Reading replacements at a nanobody interface

The target is a lipocalin-like domain-containing protein from Acinetobacter nectaris: MKLYRTIILLSCSIPLIACAQTNSILKGQENFIGHWKAPHSEIVVDRNGTFKYSSAYQTENKTANTFEQSSSQSNISAPISQINNQKIQVGTGDFSTTFNVNKPPYQQNGAWHMTINSENYSK

The starting binder is a nanobody: QVQLVETGGGLVQPGGSLRLSCTASGFTFSIFVMTWYRQAPGKQRELVAVISSNGGSTNYTDSVRGRFTISRDNTKNMVYLQMNSLKPEDTAVYYCNVLFNTSWGQGTQVTVSS

Backbone model:
């Protein structure tokens, strides 16, 4: 019979600090946290301070004798360096990317909304 | 959503020049940091050049510094790579991308043959 190490089980099952901790970059901006959807793009603001932006675009190319359909995807995943009611900045220094916040997160009719770079998101 | 199309690759002799172009569509191009990467056969893809969203800052890997120039035209949604004094070791598929984007297009082949 193997000795069951209660310490390992408790450590793996209920990691209090990892489950509850919000990255300090998000302090005061917790309403941004979540998975946000727009018609052709998604934003994830993770509690750990990671920003993800993905978009999907289908392009139809037609010529006299052909029809082509292609899909383009962008899958950005980067640490948040600044987030407030005006911008979400990812990366640091001269090579950071800034997403404009037109409307910060707000509730309307039981759902959350925001507007980033003129696109409307909900969660 | 980002669509990027690389053009301008080809076969050139050592010491020659090429200008690569990257046409962007379907997004607000001017907010993104743009990059050129390259991948030679059997090697990992490597960063070649990077340009800030407004074009005010650039950087290069050491092996191309002084020979390659990255530039952008935000009014035309274009990124360029001017490649001068080409060497056989510059032979690779060149890719344009948005910084931090994990998806890659087809790229454009540059071959520098003796």

Numbering is sequential along each chain, not by an antibody scheme. The site includes target strand residues Y53, S55, Y57, N75 to A78 and T97 to F99, with loop residues G91, D94 to S96 and N117. At the start, the binder's CDR1 lies against the I76, T97 and F99 patch, CDR2 meets F95, and CDR3 runs beside N75 and A78. Every structure and binding outcome here is predicted; none is measured.

1. The first variant combines I31→S, S52→G and T102→D. I31 grazes target T97, T98 and N117, S52 rests on target F95, and T102 hydrogen-bonds to the target's N75 backbone. The result is expected to be a weaker binder than the starting design, which remains the current lead. No reliable pose emerges, and the three effects cannot be separated.

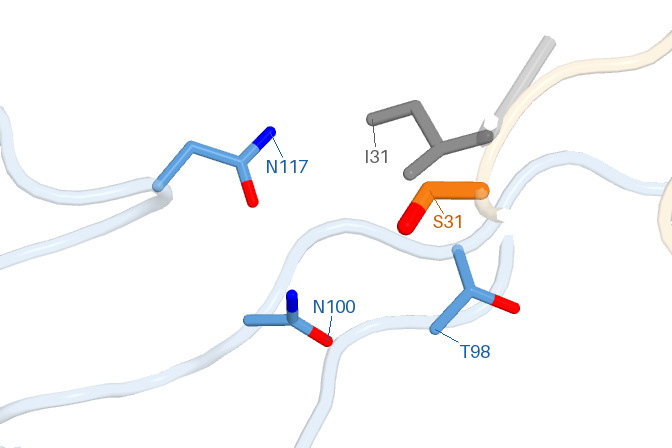
I31→S near target T98, N100 and N117, with the old side chain gray, the new one orange and target residues blue. These views use one predicted model apiece and draw its polar contacts as dashes; the text counts only contacts that most of the models share.

2. T28→I changes a CDR1 residue with no steady target contact. By the model, this variant is more likely to bind, and it becomes the current lead. I28 brushes target Y53, perhaps because a larger, nonpolar side chain suits that aromatic surface.

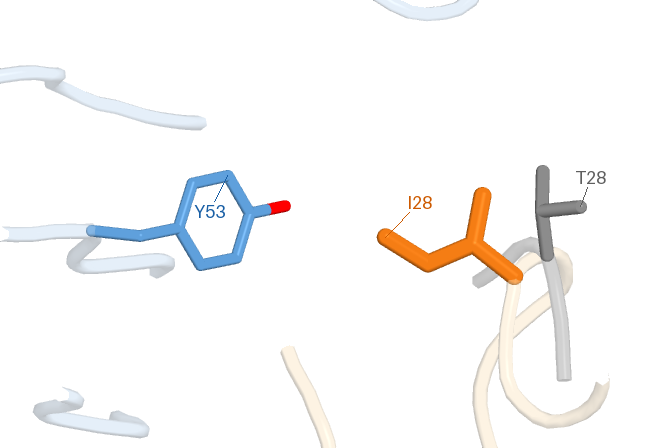
T28→I beside target Y53.

3. F100→M, N101→K and S103→K alter CDR3. F100 shares a backbone hydrogen bond with target S77 and lies against A78 and G91. N101 bonds to the target's N75 backbone, and S103 skims target Q73 and N75. A far weaker binder is expected, so all three are dropped. The model cannot place it confidently; the lost ring, the added charges or both could be responsible.

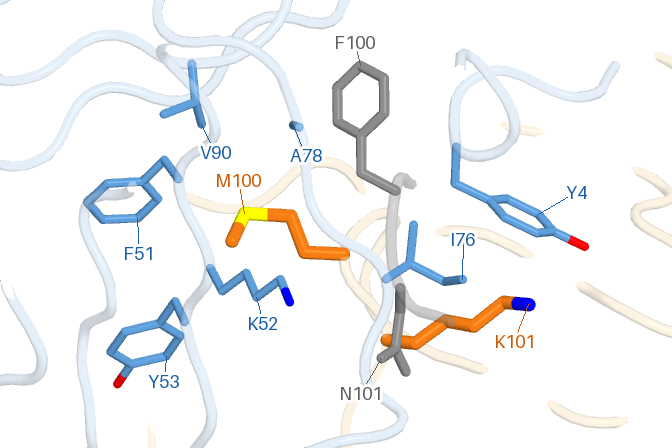
F100→M and N101→K, with target residues including Y53, I76, A78 and V90.

4. F100→G removes the side chain that covers target A78 and G91. The model rates this variant much less likely to bind, and the lead stands. No dependable pose remains. Glycine can still make backbone hydrogen bonds, so the probable cause is lost nonpolar packing, perhaps with a floppier loop.

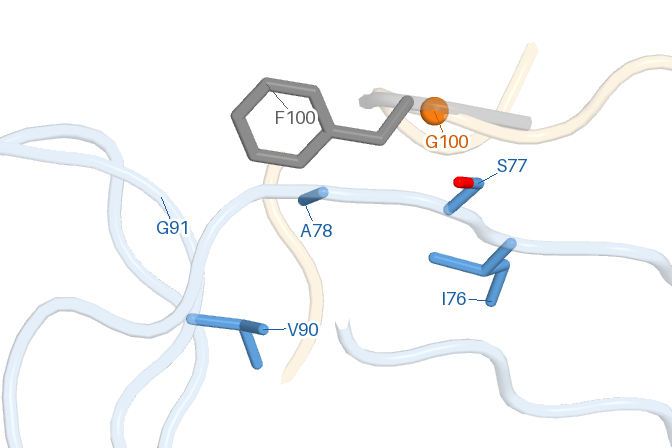
F100→G near target I76, S77, A78, V90 and G91.

5. V50→Y replaces a CDR2 valine that leans on target F95. The variant is expected to bind much more weakly and is set aside. Its placement is uncertain, but tyrosine may be too bulky for the space around F95.

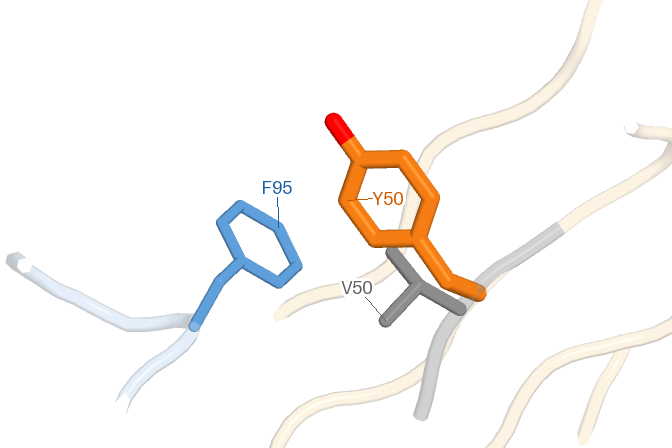
V50→Y next to target F95.

6. I31→R changes a residue that, in the current lead, sits against target F99. Binding becomes far less likely, by the model, and isoleucine stays. There is no trustworthy pose to inspect; a long, charged side chain plausibly fits poorly on this hydrophobic patch.

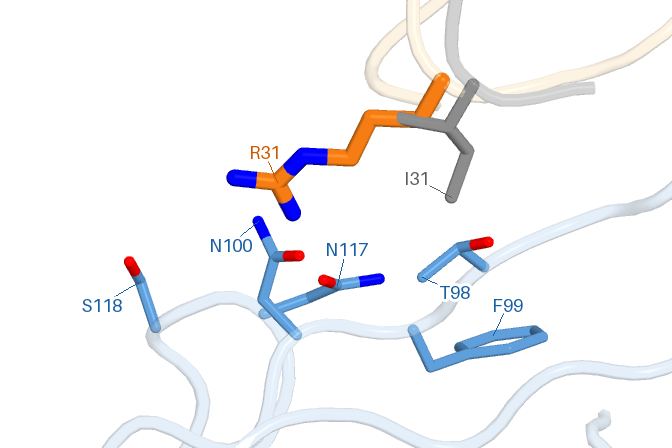
I31→R near target T98, F99, N100, N117 and S118.

7. I31→S and T102→D return, now with S52→T. The old residues meet target F99, the N75 backbone and F95, respectively. This combination is expected to be a far weaker binder and is not kept. It finds no settled pose, and no single replacement can be blamed.

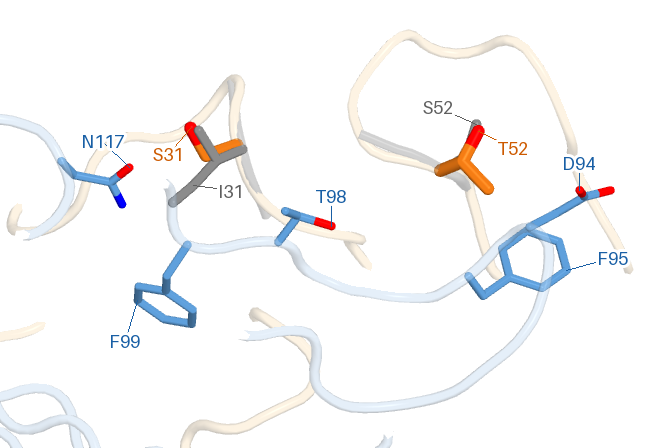
I31→S and S52→T, overlaid on the current lead's pose, with target D94, F95, T98, F99 and N117.

8. N101→S shortens a residue that hydrogen-bonds to the target's N75 backbone. A stronger binder is expected, and this becomes the current lead. S101 only lightly touches target N75 and I76. Elsewhere, the binder's G26 backbone bonds to target S55 and V33 reaches target S96, while F32 leaves target I76. The smaller residue may let the loops settle differently.

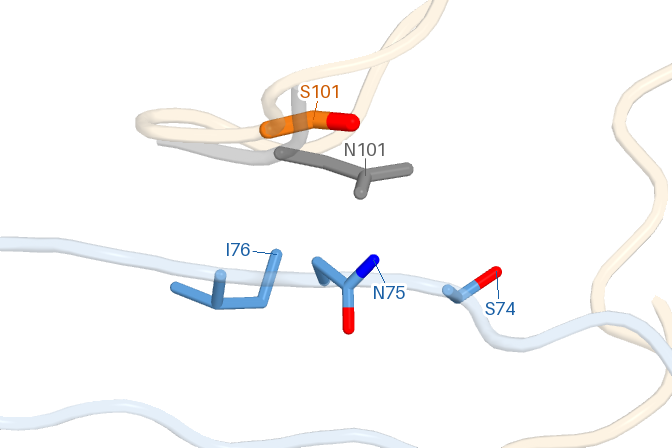
N101→S beside target S74, N75 and I76.

9. I31→S now comes alone, replacing the isoleucine on target F99. By the model, it is much less likely to bind, and the lead is unchanged. S31 merely grazes target T97, T98 and N117. F32 regains target I76, but G26 loses its bond to target S55. Taken with the arginine variant, this suggests that position 31 needs nonpolar bulk.

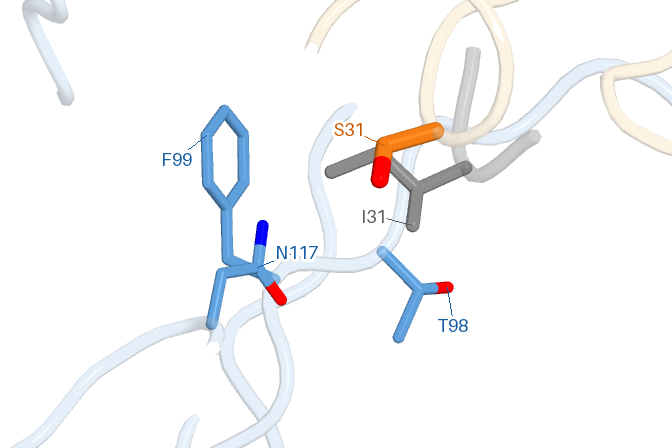
I31→S near target T98, F99 and N117.

10. N54→D adds negative charge at a CDR2 position with no lasting target contact. The variant is about as likely to bind, by the model, so N54 stays. D54 also makes no steady contact, which probably explains the tolerance, although T102 loses a hydrogen bond to the target's N75 backbone.

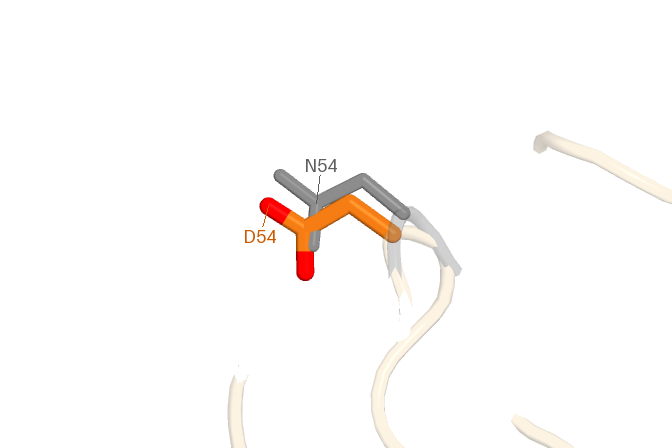
N54→D, with no target residue close enough to draw.

11. F32→Y adds a hydroxyl to a ring nestled among target Y53, T97 and F99. The expectation is a much weaker binder, and phenylalanine is retained. Y32 keeps target T97 and meets I76 but loses both aromatic partners, and the bond from G26 to target S55 disappears. The hydroxyl may be hard to accommodate in this largely nonpolar space.

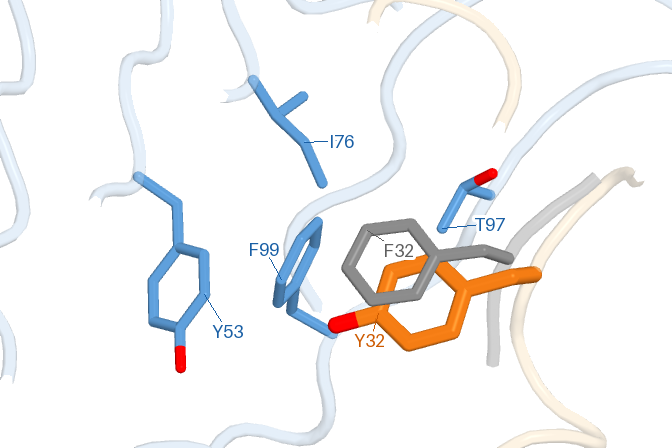
F32→Y among target Y53, I76, T97 and F99.

12. I28→T restores the original residue where isoleucine now contacts target N117. This variant is less likely to bind, by the model, so I28 remains. T28 has no steady partner and G26 loses target S55, though Q1 gains target Y57 and F32 gains target I76. Both directions of this swap suggest that isoleucine's extra nonpolar reach helps.

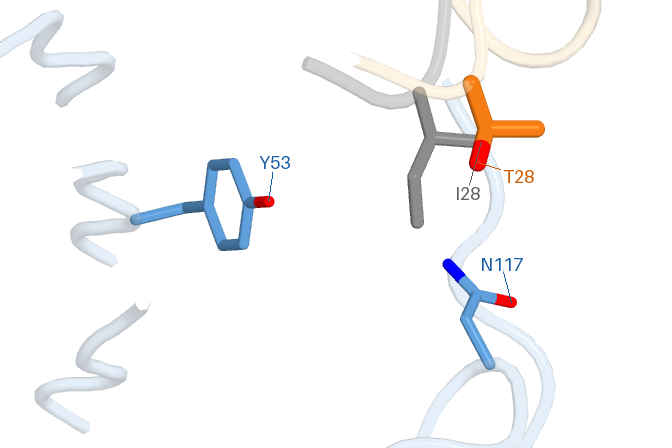
I28→T near target Y53 and N117.

13. I31→S is joined by V33→I and S57→L. I31 touches target F99, V33 touches target F95 and S96, and S57 hydrogen-bonds to target D94 while resting against D94 and F95. The variant is expected to be a far weaker binder and is discarded. Its pose is unresolved. Leucine cannot make serine's side-chain hydrogen bond, but I31→S alone could account for the drop.

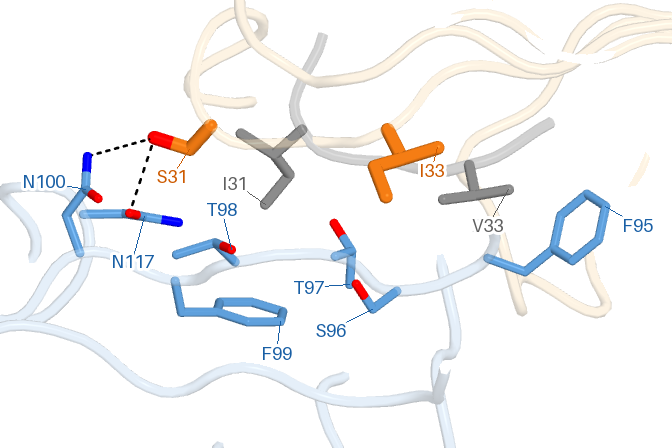
I31→S and V33→I beside target F95 to N100 and N117.

14. L99→P changes a CDR3 residue that only skims target I76 and F95. The model finds binding far less likely, and the lead holds. P99 still brushes target I76, while I31 gains target N117 and F32 gains I76. However, T102 loses a bond to the target's N75 backbone. Proline may distort the backbone that positions neighboring F100.

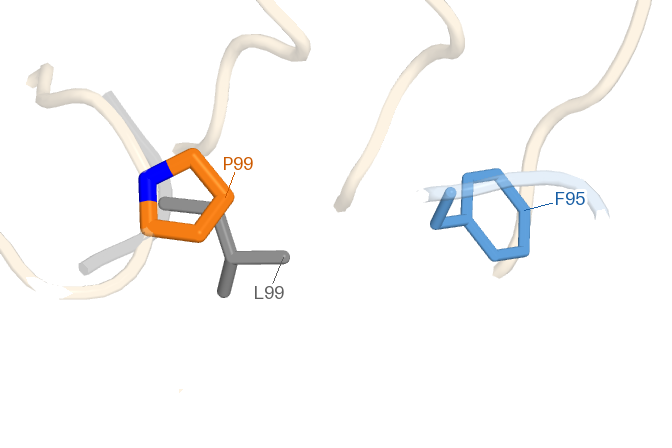
L99→P near target F95.

15. F27→S, T58→L and T102→S come together. F27 grazes target S55, T58 grazes target F95, and T102 hydrogen-bonds to the target's N75 backbone. This variant is expected to be a stronger binder, and all three enter the current lead. S27 hydrogen-bonds to target Y57, while L58 and S102 just brush target F95 and N75, respectively. I28, I31 and F32 gain target Y53, T97 and I76 in turn; G26 loses target S55 and V33 loses S96. Closer CDR1 packing may outweigh the lost bonds, but no replacement can be credited alone.

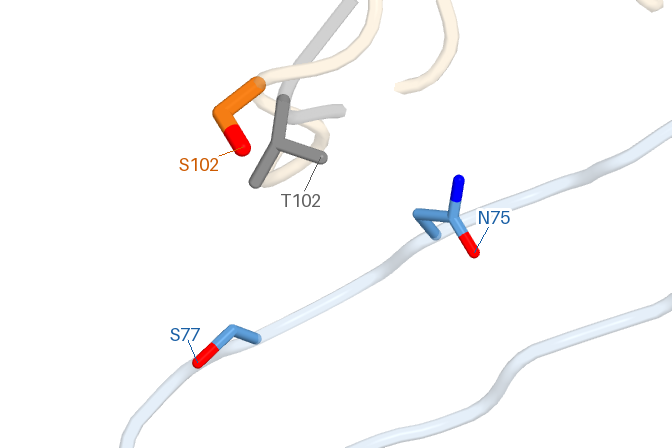
T102→S beside target N75 and S77.

16. V50→A trims the side chain resting on target F95. The variant is expected to be neither stronger nor weaker to any clear degree, so V50 stays. A50 still contacts F95, and S25 picks up target Y57. Given the tyrosine result, this position appears to tolerate shrinking better than enlargement.

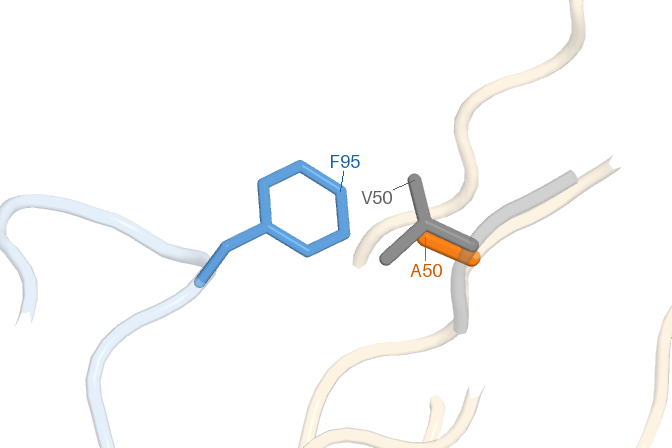
V50→A next to target F95.

17. G26→M adds a side chain where glycine lightly touches target Y57. By the model, the variant is more likely to bind, and it becomes the current lead. M26 has no steady target contact, and I28 loses target N117, so the contacts do not explain the gain.

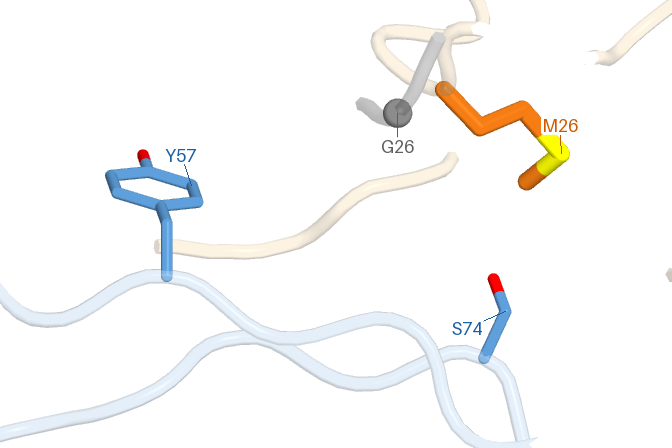
G26→M near target Y57 and S74.

The best design overall carries G26→M, F27→S, T28→I, T58→L, N101→S and T102→S. It has a confidently predicted interface and is expected to be a far stronger binder than the start: QVQLVETGGGLVQPGGSLRLSCTASMSIFSIFVMTWYRQAPGKQRELVAVISSNGGSLNYTDSVRGRFTISRDNTKNMVYLQMNSLKPEDTAVYYCNVLFSSSWGQGTQVTVSS

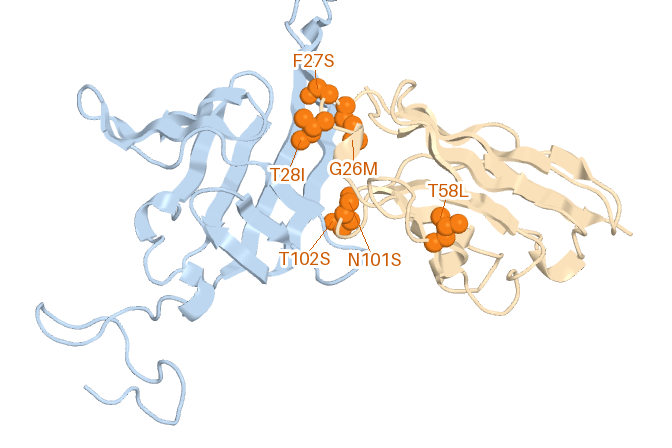
The final complex, with the target pale blue, the binder pale orange and side chains that differ from the start as orange spheres.

For this target, the predictions favor a nonpolar CDR1 face: I28 on target Y53, I31 on target T97 and F99, and F32 among target Y53, I76 and T97. In CDR3, they favor F100 over target A78, V90 and G91, with its backbone bonded to target S77. Serine suits position 101 and, in the final model, hydrogen-bonds to the target's N75 backbone.

Target F95 is surrounded by the binder's V33, V50, S52, S57 and N59, with S57 also bonding to target D94. Of these, only position 50 is varied alone, and there the predictions favor a small side chain, valine or alanine. They argue against serine or arginine at 31, threonine at 28, tyrosine at 32 or 50, proline at 99 and glycine at 100.